Engineer: The target is a DUF3261 domain-containing protein from Halomonadaceae: MSRHRVRPRVWLLALCLSLAGCAGLDEEPRNMRQAVYGMSSQAAEALLASPPWSGMSQDMVVMLAPPTVDATLGISAGRLTETLGRALLALEDGPQVLDWTPSMMADDAPANHWILESRLDGNGVIRLSDRELLPYQWEITLRRPGEEAPSWRATLAGALDASAL

The starting minibinder is: QSEMAKLFKKFLKENGFDAPVRFSDDDDDGVINFIFVEIGDDDDSEAGKILFNLFLEFLRKLASQ

Computed backbone of the complex, before any changes:
Amino acid sequence: MSRHRVRPRVWLLALCLSLAGCAGLDEEPRNMRQAVYGMSSQAAEALLASPPWSGMSQDMVVMLAPPTVDATLGISAGRLTETLGRALLALEDGPQVLDWTPSMMADDAPANHWILESRLDGNGVIRLSDRELLPYQWEITLRRPGEEAPSWRATLAGALDASAL
Amino acid sequence: QSEMAKLFKKFLKENGFDAPVRFSDDDDDGVINFIFVEIGDDDDSEAGKILFNLFLEFLRKLASQ
Repeated sequence: MSRHRVRPRVWLLALCLSLAGCAGLDEEPRNMRQAVYGMSSQAAEALLASPPWSGMSQDMVVMLAPPTVDATLGISAGRLTETLGRALLALEDGPQVLDWTPSMMADDAPANHWILESRLDGNGVIRLSDRELLPYQWEITLRRPGEEAPSWRATLAGALDASAL
Repeated sequence: QSEMAKLFKKFLKENGFDAPVRFSDDDDDGVINFIFVEIGDDDDSEAGKILFNLFLEFLRKLASQ
């Protein structure tokens, strides 16, 4: 049989690490890092479920471009990149991951290389009775080096607990 | 699936939004996370904008209660 349930237990352990919710919203802030990891995990799973490539995902290389991040969300672009990279590497049979910059651009990049670009936008603050929310929209695209149009797009949306900043 | 995600799904149906939306099974961060996957050209980005605007309207409605 396979290496068993290590991966499901890793996901369960990640879920258990978000137990801060049991302490109540008003008294304990939520862990922003756990929220960003949840976003990144969903993005990684969406890519693997319906990738832009026809080959095996484990044979692909995803190069992470620096994201554009709305400063009002309190999320660093570097931390978002690192967290998304970790989420992609955590996928079973997922792609390899590299950091990418425009200075590394080559028109003759191998056929299995893909550039991931993203934009994380905020939309002010919405105050509920028990917490303050920061709505966000995270648009993620994949394109081949040398192509301007993406072959794949996903949009994540949700809201962060502002007290977790 | 969180209570807020269930309410938002109901809100989407009431507003006639029928594009596919995946909601996160992980709702322990205390907020709605949902994924809206579109593969294609620029025309597909309009549904994402509409969905996000409906999400903002939903949150404002909750805030007014």

Analyst: Every structure and binding outcome here is predicted from a modeled interface, not measured.

Engineer: Would the binder mutations L59→Y and A63→D help or hurt the interaction?

Analyst: Neither, really, by prediction, so the starting design remains the baseline. Both sit in the binder's second helix. Tyrosine keeps leucine's packing against target I126 and L133 but loses P135, while aspartate only grazes target R127.

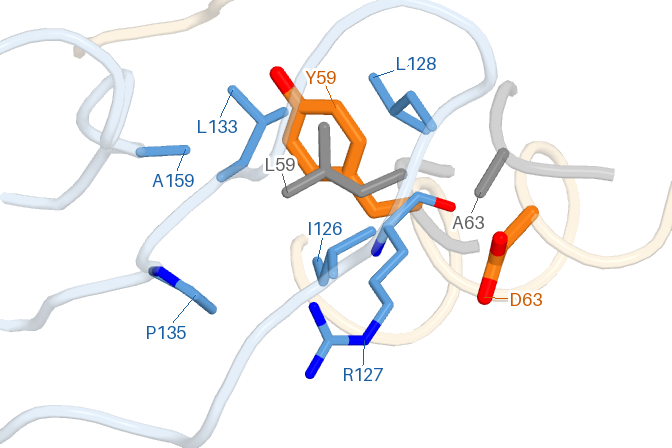
L59→Y and A63→D near target I126, R127, L133 and P135, with old side chains gray, new ones orange and target residues blue. Only one of the repeated predictions is pictured each time, with dashes for its possible hydrogen bonds; the text goes by what most predictions agree on, which may be fewer bonds.

Engineer: Assess whether E38→Y with L59→F damages binding.

Analyst: It does; predicted binding suffers badly. In the binder's second strand, position 38 switches its backbone hydrogen bond from target R153 to T155, which suggests disturbed strand pairing. Phenylalanine loses target P135, but tyrosine does so without apparent cost, so I suspect E38→Y, though this round doesn't isolate it.

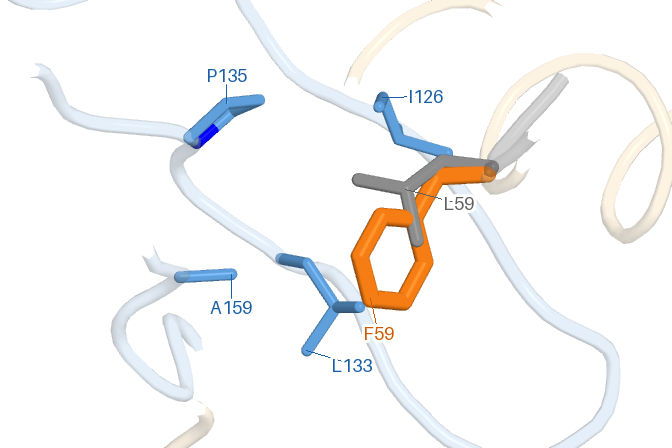
L59→F beside target I126, L133, P135 and A159.

Engineer: Could you check whether I35→T with E38→Q gives the target a stronger partner?

Analyst: Yes, a stronger predicted partner, and both strand mutations enter the baseline. Isoleucine rests against target Q42 and L156; threonine keeps the L156 contact and hydrogen-bonds to Q42, whose amide suits a hydroxyl. Glutamine retains the backbone bond to target R153 and adds packing there. Binder F34 also gains contact with target G158. Either mutation could be responsible.

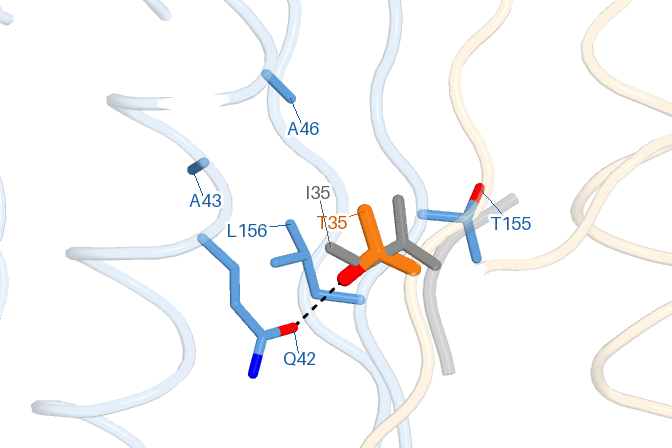
I35→T among target Q42, A46, T155 and L156.

Engineer: Does the variant with F36→H and G40→P still hold onto the target as well?

Analyst: No, it is predicted to hold on less well. Histidine preserves the strand's backbone bond to target T155. In the following loop, binder G40 bonds to the backbone of target S151, whereas proline only leans against that residue, plausibly because it is rigid and lacks an amide hydrogen. Binder I39 also loses target S50.

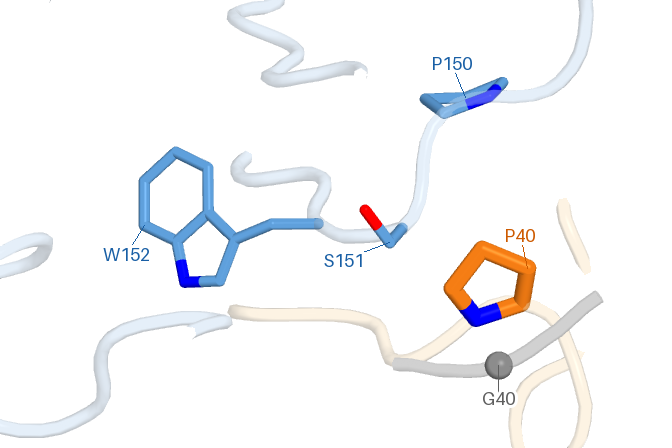
G40→P near target P150, S151 and W152, with the old binder laid onto the new pose.

Engineer: If we made I39→K and R60→E, would the binder lose grip?

Analyst: No, its modeled grip stays about the same, and the baseline stands. On the strand, lysine keeps isoleucine's contact with target S50, adds W152 and hydrogen-bonds to the P51 backbone. On the helix, glutamate settles against target I126, which arginine only brushes. Binder I32 and F34 lose packing around target G158, perhaps offsetting those gains.

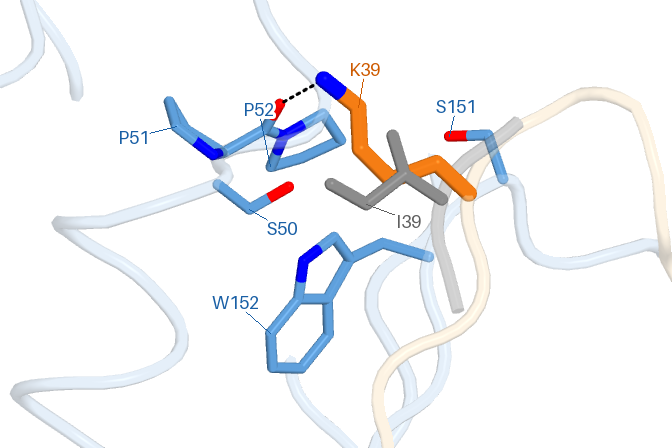
I39→K beside target S50, P51 and W152.

Engineer: Would you expect V37→E with F52→D to help the binder engage?

Analyst: No, I expect them to hinder engagement severely. Binder F52, in the second helix, lies across target N123, P135, Y136, Q137 and A157. Small, charged aspartate replaces all that with a hydrogen bond to Q137. Binder strand position 37 trades target W152 for A46, and the pose shifts. Losing the ring probably contributes.

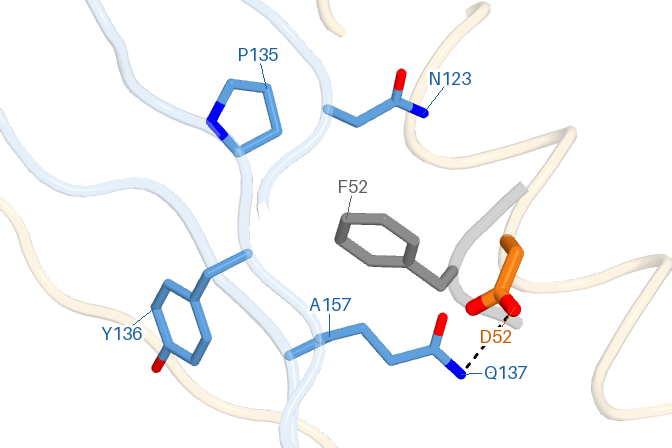
F52→D facing target N123, P135, Y136, Q137 and A157.

Engineer: Would D42→T with L56→F help or hurt?

Analyst: Hurt, according to the prediction. Threonine gives the binder's loop contacts with target S151 and R153, where aspartate has no steady partner. But helix residue L56 of the binder touches target N123 and P135, and phenylalanine keeps only N123. Binder F52 also loses target N123 and Y136, so the added ring may crowd its neighbor.

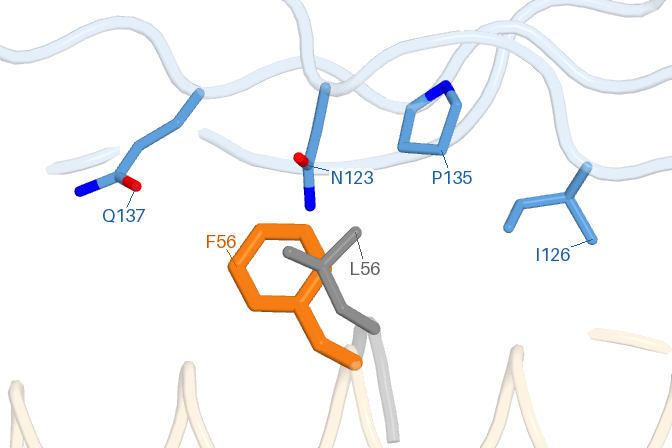
L56→F near target N123, I126, P135 and Q137.

Engineer: Assess whether F55→I with L56→Y damages binding.

Analyst: It does; computed binding falls sharply. Along the binder's helix, position 55 moves from target G158 and A159 to A157 and G158, while position 56 exchanges target P135 for I126. Binder I32 loses its packing too. Again an aromatic replacement for leucine misses target P135, suggesting a poor fit, although F55→I may share the blame.

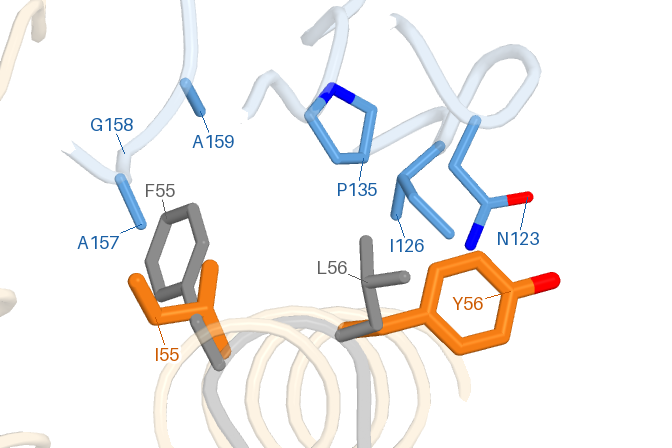
F55→I and L56→Y with target N123, I126, P135 and A157 through A159.

Engineer: With D28→K and I32→G, would the binder lose grip?

Analyst: Yes, its predicted grip would loosen. Binder loop position 28 has no lasting target contact either way. Binder I32 lies against target G158 and A159, and its backbone bonds to Y136 and A159; glycine merely skims A159. Removing a branched side chain probably costs both packing and strand stiffness.

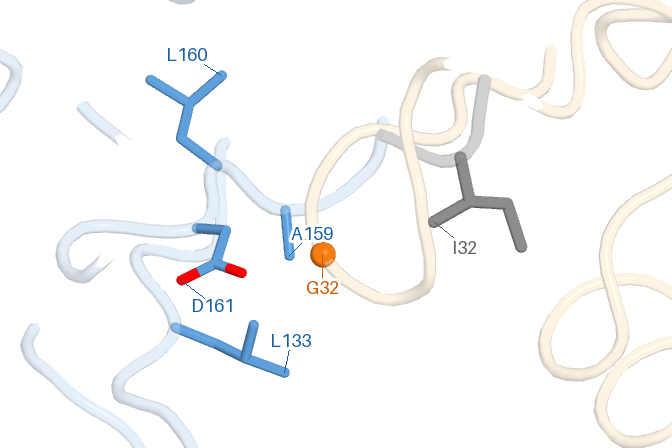
I32→G near target L133, A159, L160 and D161, with the old binder laid onto the new pose.

Engineer: Does the variant with I32→L and L62→F hold on as well as the baseline?

Analyst: No, less well in the model. Leucine keeps the backbone bond to target A159 but loses the Y136 bond and the packing against G158 and A159. Binder helix position 62 hardly reaches target L128 with either residue. Isoleucine's branching near the backbone, which favors strands, may matter more than hydrophobicity alone.

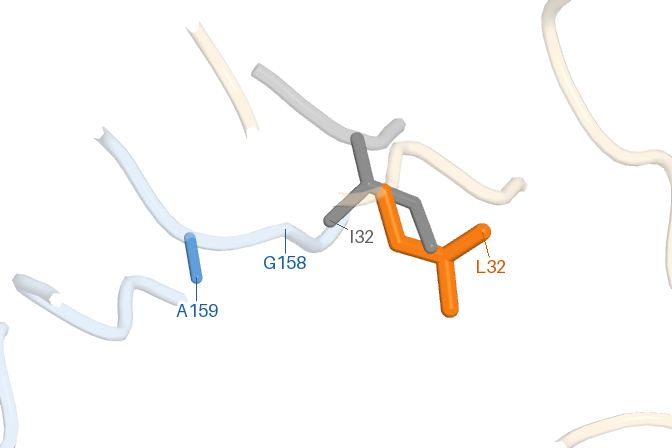
I32→L beside target G158 and A159.

Engineer: Could you check whether Q38→E with I39→K makes a stronger partner?

Analyst: No, a roughly equivalent one by prediction, so neither is kept. Glutamate preserves glutamine's backbone bond and packing with target R153. Lysine trades target S50 for W152 and a bond to the P51 backbone, while binder I32 and F34 again lose packing. This end of the strand seems to tolerate these charges.

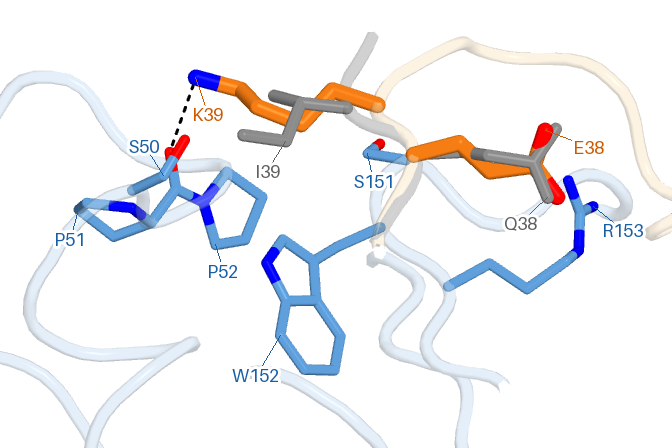
Q38→E and I39→K near target S50, P51, W152 and R153.

Engineer: Would you expect V37→L with F52→R to help engagement?

Analyst: No, they are predicted to hinder it greatly. Arginine bonds to and lies against target Q137 but abandons the rest of phenylalanine's patch. Leucine meets target A46 and A154 instead of W152. The pose shifts, and binder F36 loses its backbone bond to target T155. A long, charged side chain seems a poor substitute for the ring.

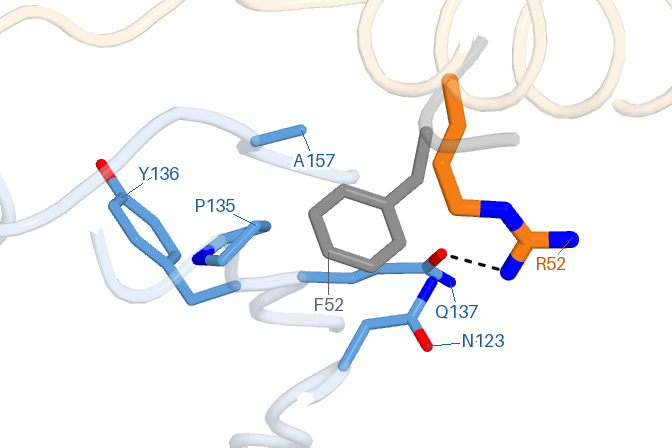
F52→R facing target N123, P135, Y136, Q137 and A157.

Engineer: Would I39→V with F52→D help or hurt?

Analyst: Hurt, the model says. Valine touches target W152 instead of S50, and aspartate retains only target Q137 from the ring's broad footprint. The decline is smaller than when F52→D accompanies V37→E, hinting that changing binder V37 carries its own cost.

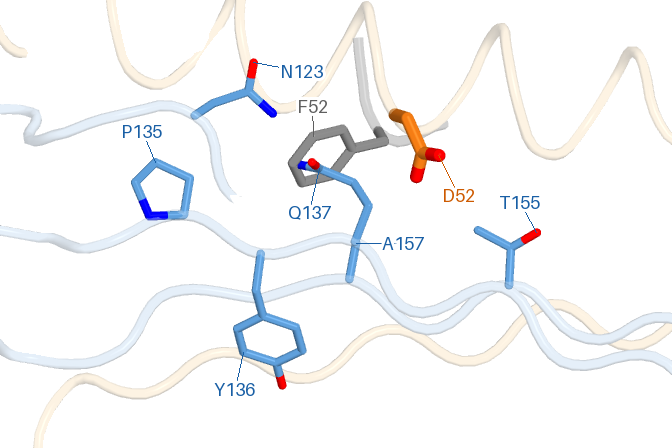
F52→D among target N123, P135, Y136, Q137, T155 and A157.

Engineer: Assess whether D29→G with A63→E damages binding.

Analyst: It doesn't; predicted binding improves, and both join the baseline. Alanine barely reaches target I126 through L128, whereas glutamate rests on I126 and hydrogen-bonds to the R127 backbone. Its length may supply reach that the earlier aspartate lacks. Binder loop position 29 still makes only glancing contact, but nearby V31 gains target L133, D161 and a backbone bond to A159, perhaps through glycine's flexibility. Binder T35 loses its bond to target Q42. Neither mutation can take sole credit.

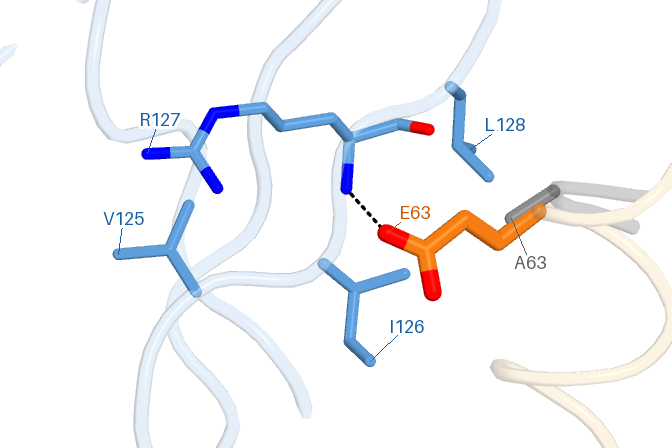
A63→E beside target V125, I126, R127 and L128.

Engineer: If we made R22→K and G40→P, would the grip loosen?

Analyst: Yes, it is predicted to loosen. Position 22, in the binder's first strand, only grazes target E45 either way. Proline again replaces glycine's backbone bond to target S151 with simple packing, and binder I39 again loses target S50. The repetition points toward proline, and regaining the bond from binder T35 to target Q42 doesn't compensate.

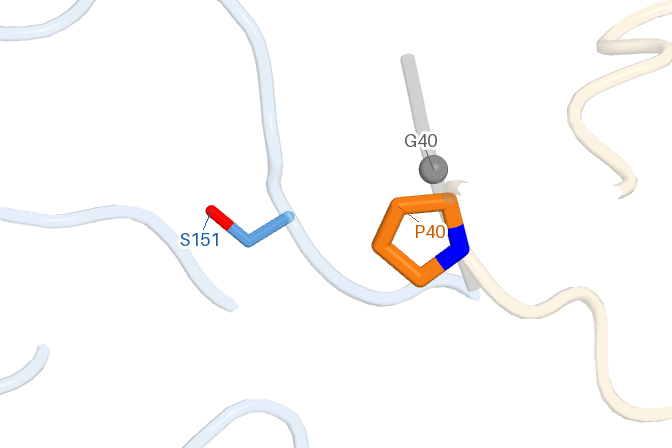
G40→P next to target S151.

Engineer: Would you expect D27→I with F36→W to help the binder engage?

Analyst: No, I expect weaker engagement. In the binder's loop, isoleucine lies against target G38, whereas aspartate only brushes Q34. Tryptophan keeps the backbone bond to target T155. Binder S24 gains a bond to target Q42, while binder I32 loses target G158. These contacts don't clearly explain the decline.

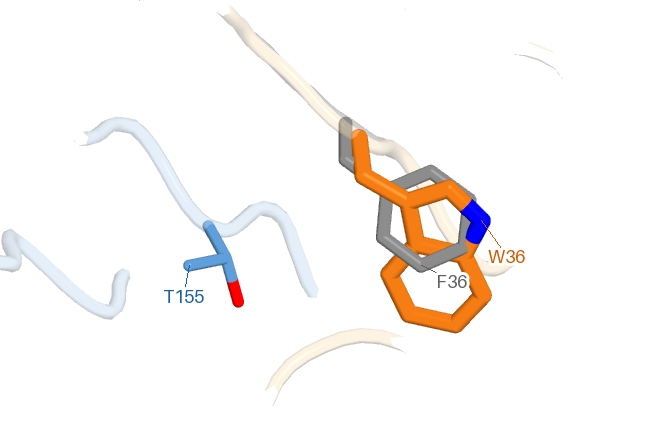
F36→W next to target T155.

Engineer: Which design comes out best?

Analyst: The one carrying D29→G, I35→T, E38→Q and A63→E, with a confidently modeled interface and better predicted binding than the start: QSEMAKLFKKFLKENGFDAPVRFSDDDDGGVINFTFVQIGDDDDSEAGKILFNLFLEFLRKLESQ

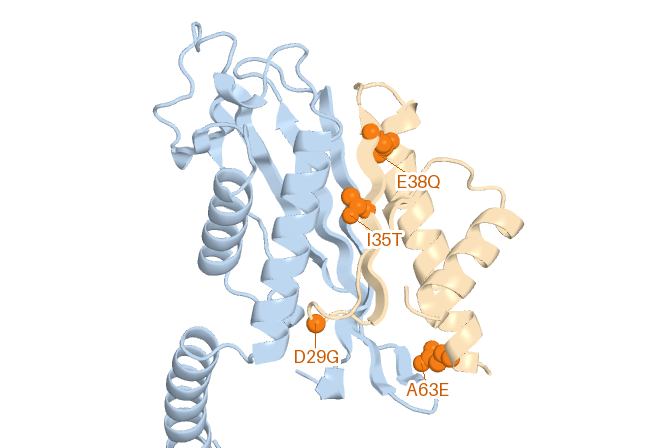
The final complex, with the target pale blue, the binder pale orange and side chains that differ from the start as orange spheres.

Engineer: What does this target want from a binder?

Analyst: The predictions favor a binder strand and adjoining loop, V31 through G40, pairing backbone to backbone with target A159 through S151. On the binder, they favor isoleucine at 32, valine at 37 against target W152, and glycine at 40. Threonine at 35 and glycine at 29 each belong to an improved pair, while 38 accepts glutamine or glutamate and 39 accepts lysine.

They also favor a hydrophobic helix face, with binder F52 spread over the patch around target P135, binder F55 on target G158 and A159, and binder L56 and L59 against target P135. Binder E63 extends that face to target I126 and R127.

Designs fare worse in prediction with a charge at binder position 52, an aromatic at 56, glycine or leucine at 32, histidine or tryptophan at 36, tyrosine at 38 or proline at 40. Because the mutations come in pairs, each single-position preference remains an inference.